Designing a nanobody against an Alishewanella toxin

An arginine on one of the target's helices stands out at this site, meeting acidic side chains and backbone from the starting nanobody. Around it lie hydrophobic and charged helix residues and a short strand. The target is a toxin from Alishewanella, possibly a single domain of it. All structures and binding effects here are computed, and only experiments could confirm them.

Target sequence: MSQTKSALYRVTPRAKEDLINIARYTEASWGRAQRNLYLKQLEQRFAWLAANPHLGKARPEIADGFYSFPQGQHIIFYLISGRCIDVIGVPHQEMDIDGYFKN

Starting nanobody: QVQLQESGGGLVQAGGSLTLSCAVSGLDIEYNDMGWFRQAPGKEREFVAAIRGLSDSTYYTDSVKGRFTISRDNAKNTVFLQMNSLKPEDTAVYYCAAAEVILGPRYYSEGYYDYWGQGTQVTVSS

Backbone model:
């Protein structure tokens, strides 16, 4: 069964907050052009993961069905939901992951 | 309360140019995906262009590529659609739209957008 182009992934509200913080930090540190490039790379990776959801690292120690994949200085956490993925968060690679998911 | 107000529509000769504006309140366009749609008489509303929050990536329907440019001014919280080389087939009511989500794959779909303006008429005469 072919996937529709329009239903491959969703970006959760928590992931949106992470992306806003990434954009602010990246622009302040390296300028708008680098911000735009990095955010485009993240978008492309989300689409790639939606098409290749099992290529990420399974993270059952966090919760059943969680996966992660590194991108740049961040880690993309996602959940596989039927034929699409939910991008749950994009914390910095140095962040305390246990604390991040406990809120 | 999110409000979108389009302006800049009007009557223009074929081959001419027009700039549409969409003033946004209640939502920060820097952090949200924005789009333009149009509806010609007797037709369904169709996607024209989108601009991503954060990354400024742009997307266009095939029939307007090379002629239309979507842009934004974050300081004025305003989105623009520059329309060049206008054709009678571009005659439509143009709508601005905003999504609370960001970077999702379905930016070309009406259902992706949560907020809509009332539209502005563009009429291209031969």
């Amino acid at each position: 069964m072919s996937q529709t182009k329009s239903a491959l992934y969703r970006v959760t509200p928590r992931a949106k907050e992470d992306l806003i913080n990434i954009a602010r930090y990246t622009e302040a540190s390296w300028g708008r052009a680098q911000r735009n490039l990095y955010l485009k790379q993240l978008e492309q990776r989300f689409a790639w993961l939606a098409a290749n959801p099992h290529l990420g690292k399974a993270r059952p120690e966090i919760a059943d069905g969680f996966y992660s994949f590194p991108q740049g200085q961040h880690i993309i956490f996602y959940l596989i939901s039927g034929r699409c993925i939910d991008v749950i968060g994009v914390p910095h690679q140095e962040m305390d992951i246990d604390g991040y998911f406990k809120n | 309360q999110v409000q979108l107000q389009e302006s800049g529509g009007g009557l223009v000769q074929a081959g001419g140019s027009l700039t549409l504006s969409c003033a946004v309140s209640g939502l920060d366009i820097e952090y949200n995906d924005m789009g333009w749609f149009r509806q010609a008489p007797g037709k369904e509303r169709e996607f024209v262009a989108a601009i991503r929050g954060l990354s400024d990536s742009t997307y266009y329907t095939d029939s307007v590529k090379g002629r239309f440019t979507i842009s934004r001014d974050n300081a004025k919280n305003t989105v623009f659609l520059q329309m060049n080389s206008l054709k009678p087939e571009d005659t439509a009511v143009y709508y601005c739209a905003a999504a609370e989500v960001i970077l999702g794959p379905r930016y070309y779909s009406e259902g992706y957008y949560d907020y809509w303006g009332q539209g502005t008429q563009v009429t291209v005469s031969s």

Numbering runs sequentially along each chain, with no antibody scheme. Each step makes one mutation in the nanobody and compares it with the incumbent, the best design so far.

Q: In CDR2, L54 rests against target L19, I20, A23 and L39, and its backbone hydrogen-bonds to that arginine, R35. What does L54Y do?

A: The mutant is predicted to bind more weakly and is dropped. Tyrosine trades target A23 for K16, while several hydrogen bonds elsewhere disappear. The larger ring probably disturbs the surrounding fit.

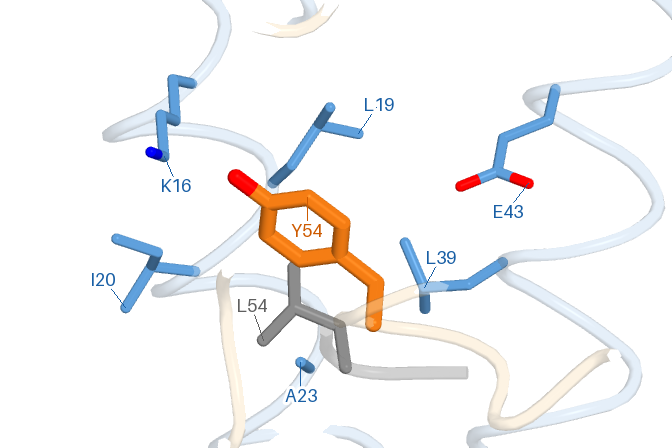
L54Y beside target L19, I20, A23 and L39, with the old side chain gray, the new one orange and target residues blue. Dashes in these pictures mark polar contacts in a single prediction; the description keeps to bonds found in a majority of the models.

Q: P105 in CDR3 lies against Y9 on the target's strand. How does P105D fare?

A: It is predicted to be very harmful and is discarded. The complex cannot be modelled reliably, so there are no contacts to interpret, though a charge may be unwelcome so near the strand.

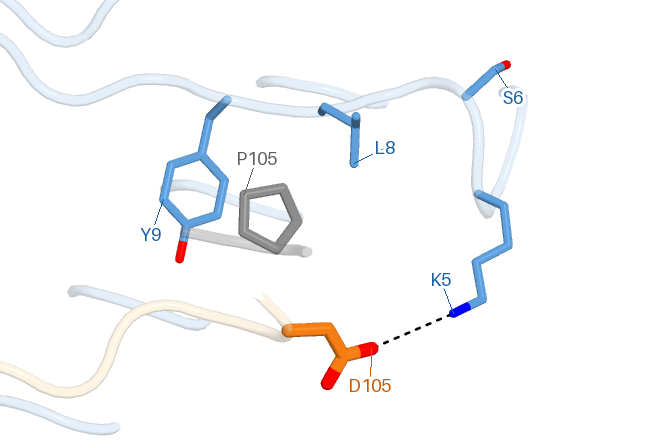
P105D with target L8 and Y9.

Q: R52 in CDR2 forms a salt bridge with target E43. What follows from R52Q?

A: Predicted binding weakens, so arginine stays. Shorter and neutral, glutamine only grazes target Y9 and E43, and the lost charge pair is the likely cost.

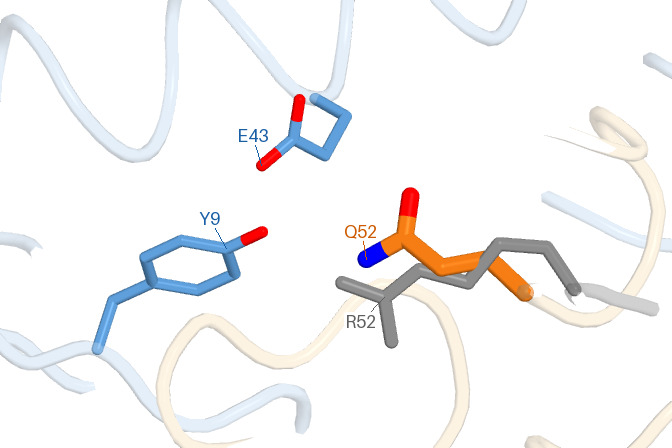
R52Q with target Y9 and E43.

Q: Y31 in CDR1 leans on target I20 and R24, hydrogen-bonds to R24, and bonds to K16 through its backbone. What happens with Y31R?

A: This design is predicted to bind far more weakly and is set aside. Arginine keeps the target's K16 and I20 but loses R24, suggesting that the tyrosine's hold on R24 matters.

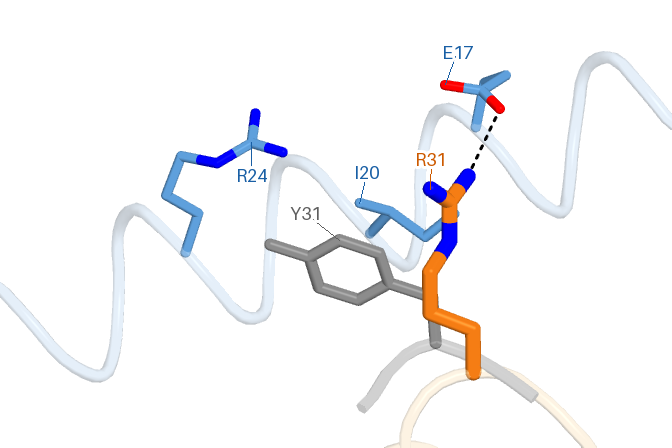
Y31R with target I20 and R24.

Q: D56 in CDR2 makes a salt bridge with target R35 and a hydrogen bond with N36. What is the effect of D56Y?

A: It is predicted to be harmless but no improvement, so the incumbent stands. Tyrosine lies against target R32 and N36 and hydrogen-bonds to R32, which may offset the missing salt bridge.

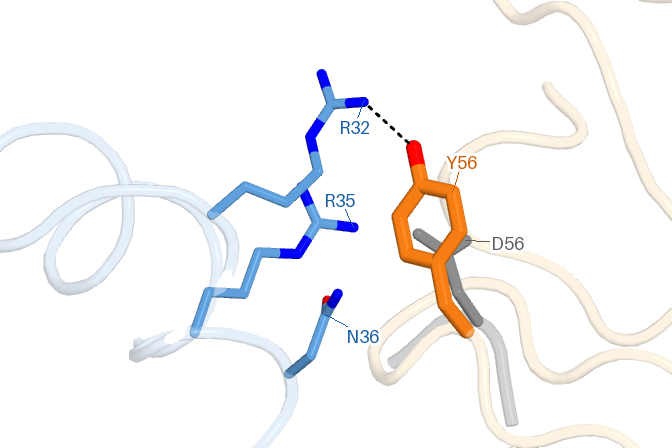
D56Y with target R32, R35 and N36.

Q: G104 in CDR3 only brushes target Y9. How does G104K compare?

A: Much weaker binding is predicted, and glycine stays. Lysine contacts target L8 and pairs backbones with Y9, but the nanobody shifts, breaking interactions with K16, A23 and R35. There may be little room for a long side chain here.

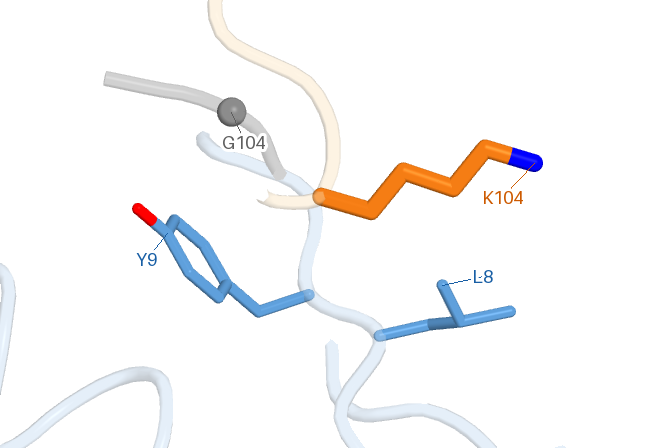
G104K with target L8 and Y9.

Q: Y31 still holds target K16, I20 and R24. What about Y31K?

A: The mutation is predicted to be harmful and is not kept. Lysine retains the target's K16 and I20 but sets a positive charge near R24. As with arginine, losing the ring's packing and hydrogen bond there probably hurts.

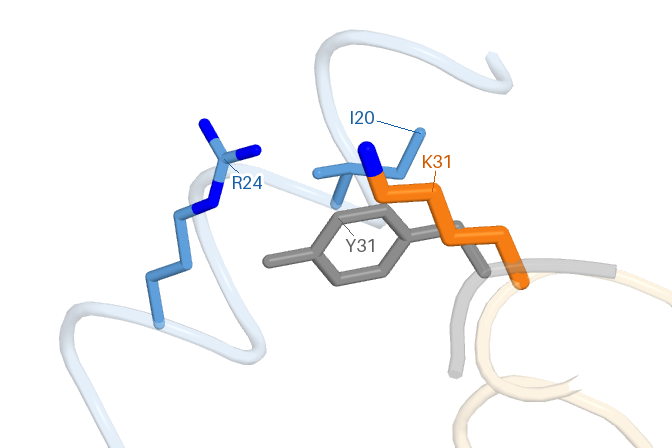
Y31K with target I20 and R24.

Q: L103 in CDR3 touches target L19, and its backbone hydrogen-bonds to Y9. What does L103W bring?

A: Predicted binding is about the same, so leucine remains. Tryptophan keeps the backbone bond and spreads across target Y9, L19, L39, L42, E43 and F46. However, the nanobody's L54, D56 and P105 each give up a contact, perhaps cancelling the gain.

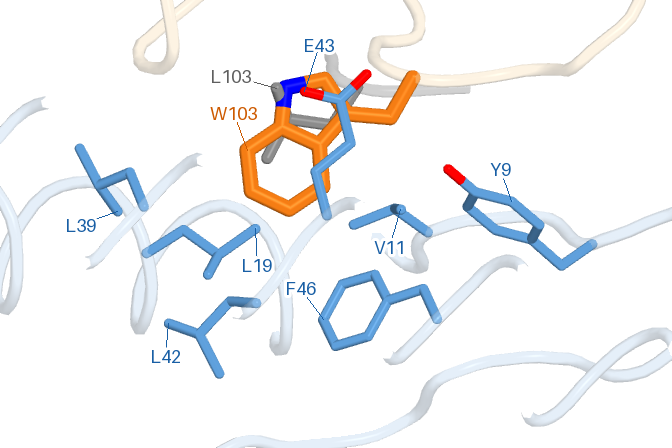
L103W with target Y9, L19, L39, L42, E43 and F46.

Q: S55 in CDR2 sits against target L39. What comes of S55T?

A: The design is predicted to bind more tightly and becomes the incumbent. Threonine touches target K40 as well as L39, and the nanobody's D56 gains a salt bridge with target R32, although some other contacts go. The added methyl group may give a snugger fit against the helix.

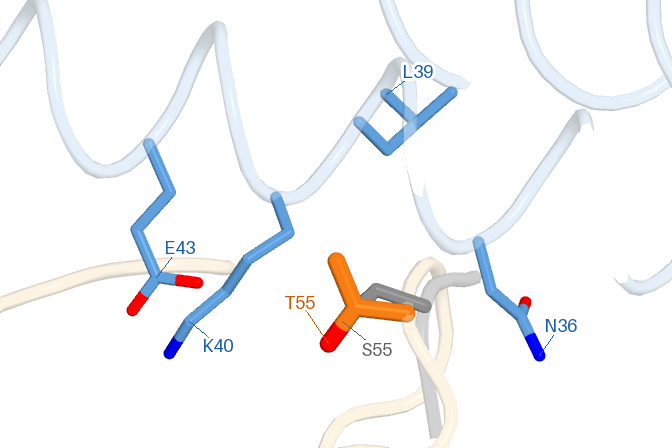
S55T with target L39 and K40.

Q: R106 in CDR3 makes only glancing contact with target S6. What does R106S change?

A: The prediction hardly moves, and the mutation is not adopted. Serine finds no lasting partner on the target, which suggests that arginine contributes little.

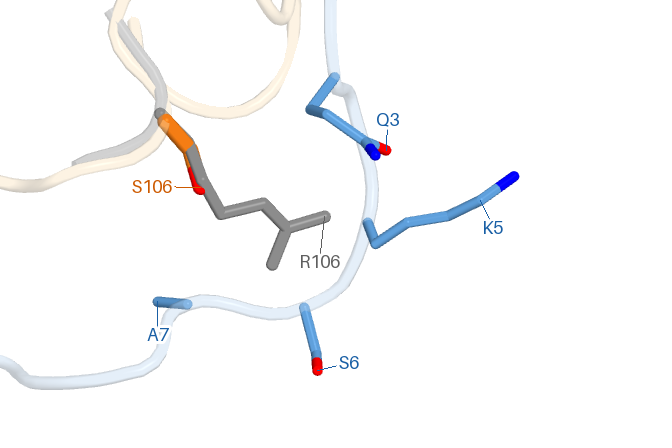
R106S with target K5, S6 and A7.

Q: With R106 still just skimming target S6, how does R106M do?

A: It is predicted to be neutral, leaving the incumbent in place. Methionine reaches target L8, but that hydrophobic contact alone seems insufficient.

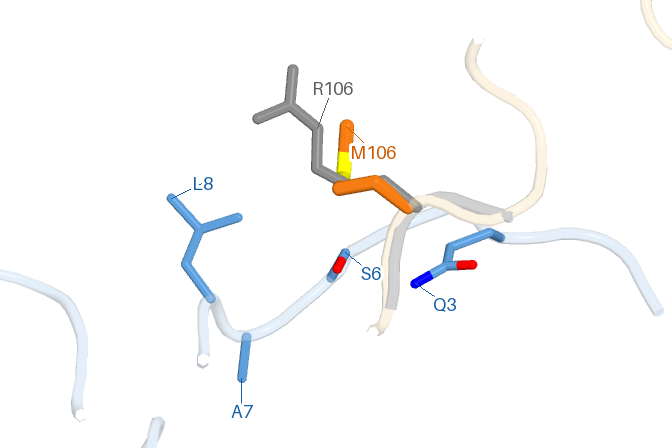
R106M with target S6 and L8.

Q: What if the same arginine, with its faint touch on target S6, is replaced through R106L?

A: This mutation is predicted to be helpful and joins S55T in the incumbent. Leucine also meets target L8, but now neighboring contacts rearrange. The nanobody's I102 packs and pairs backbones with target V11, while L103 meets R10 and gives up its bond to Y9. Since methionine reaches L8 too, the benefit may come from how branched leucine seats the loop along the strand.

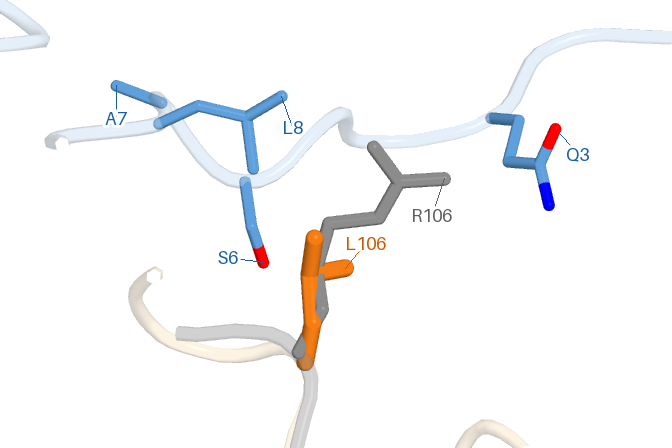
R106L with target S6, A7 and L8.

Q: T55 rests on target L39 and K40. With L106 now present, what does the reversal T55S do?

A: The revertant is predicted to bind more weakly, so threonine stays. Serine keeps both contacts and even adds a hydrogen bond to target E43. The contacts do not explain the loss, but the predictions favor threonine in both backgrounds.

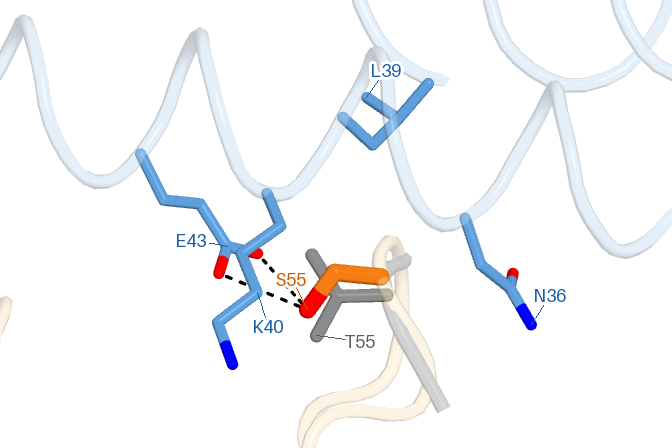
T55S with target L39, K40 and E43.

Q: In this incumbent, Y31 lies against target I20 and R24 and hydrogen-bonds to R24. How does Y31L fare?

A: It is predicted to be severely harmful and is rejected. Leucine touches target I20 and makes a backbone bond to K16, but R24 is lost. Because an uncharged replacement also suffers, the common cause is probably the missing aromatic ring and hydroxyl.

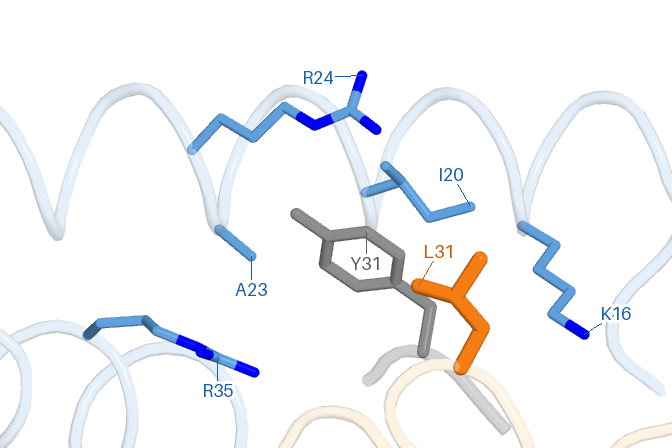
Y31L with target K16, I20 and R24.

Q: G53 in CDR2 hydrogen-bonds to target R35 through its backbone. What results from G53D?

A: Predicted binding becomes far weaker, so the incumbent holds. Aspartate keeps the bond and adds a salt bridge with target R35, so the contacts alone do not account for this. One possibility is the cost of stripping water from a charge in a largely hydrophobic spot.

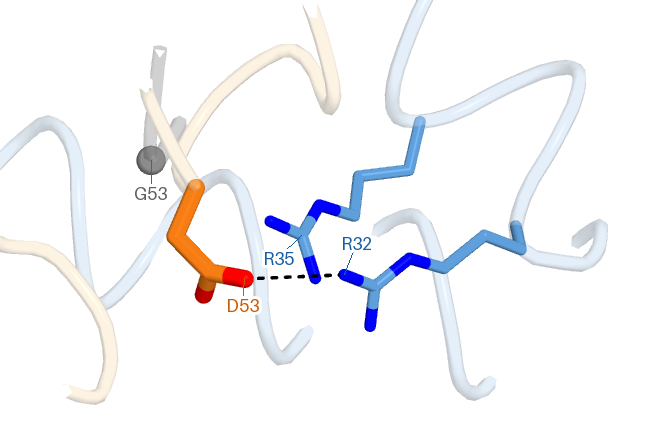
G53D with target R32 and R35.

Q: Starting again from G53 and its backbone bond to target R35, what does G53W do?

A: Tighter binding is predicted, and this design takes over as the incumbent. Tryptophan preserves the bond and covers target K16, L19 and I20, while the nanobody's L54 leaves I20 for L39 and E43. The ring probably fills hydrophobic space that glycine leaves open.

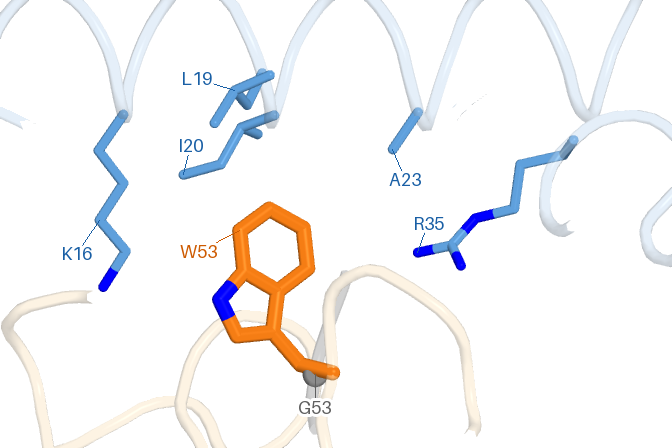
G53W with target K16, L19, I20 and R35.

Q: P105 now lies against target L8. What is the effect of P105A?

A: It is predicted to be harmless, with no gain, so proline is retained. Alanine makes no persistent contact, and the nanobody's G104 loses its backbone bond with target L8. This tolerance suggests that the trouble with P105D comes from aspartate more than from losing proline, although the backgrounds differ.

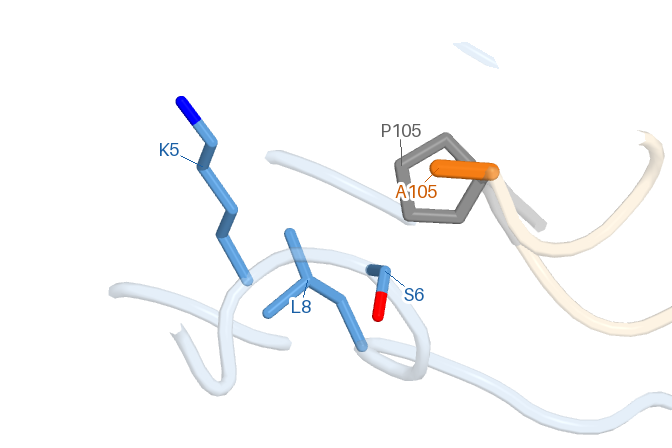
P105A with target K5, S6 and L8.

The best design overall carries G53W, S55T and R106L. It is predicted to bind far more tightly than the starting nanobody, and its interface is modelled with confidence.

Final nanobody: QVQLQESGGGLVQAGGSLTLSCAVSGLDIEYNDMGWFRQAPGKEREFVAAIRWLTDSTYYTDSVKGRFTISRDNAKNTVFLQMNSLKPEDTAVYYCAAAEVILGPLYYSEGYYDYWGQGTQVTVSS

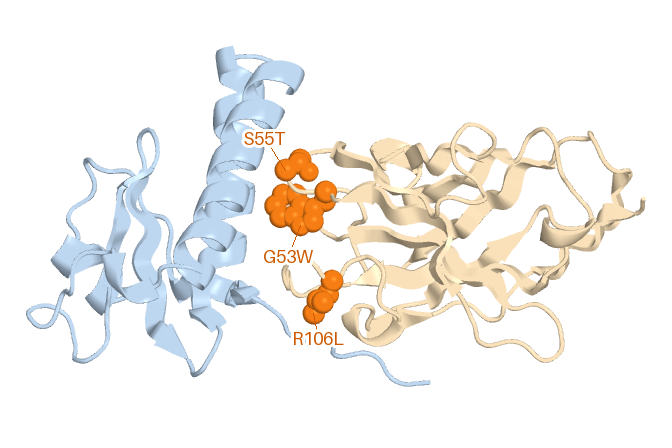
The whole final complex, with the target pale blue, the nanobody pale orange and the side chains that differ from the start as orange spheres.

On the target's helices, the predictions favor hydrophobic cover bordered by specific polar contacts. They prefer tyrosine at nanobody position 31 against target I20 and R24, and arginine at 52 paired with target E43. Position 53 suits tryptophan over target K16, L19 and I20, with leucine beside it at 54, and both backbones bond to target R35. Threonine is preferred at 55, against target K40, while 56 accepts aspartate or tyrosine near target R32 and N36.

Along the target's strand, the predictions favor backbone pairing from nanobody I102 and G104 to target V11, L8 and Y9. Leucine is preferred at 106, where it ends up against target K5, S6 and A7. Position 103 tolerates tryptophan and 105 tolerates alanine, without benefit.

The changes to avoid, by these predictions, are aspartate at nanobody position 53 or 105, lysine at 104, tyrosine at 54, glutamine at 52, and arginine, lysine or leucine at 31. Although the site is rich in positive charge, an added salt bridge or a wider spread of contacts does not by itself improve predicted binding.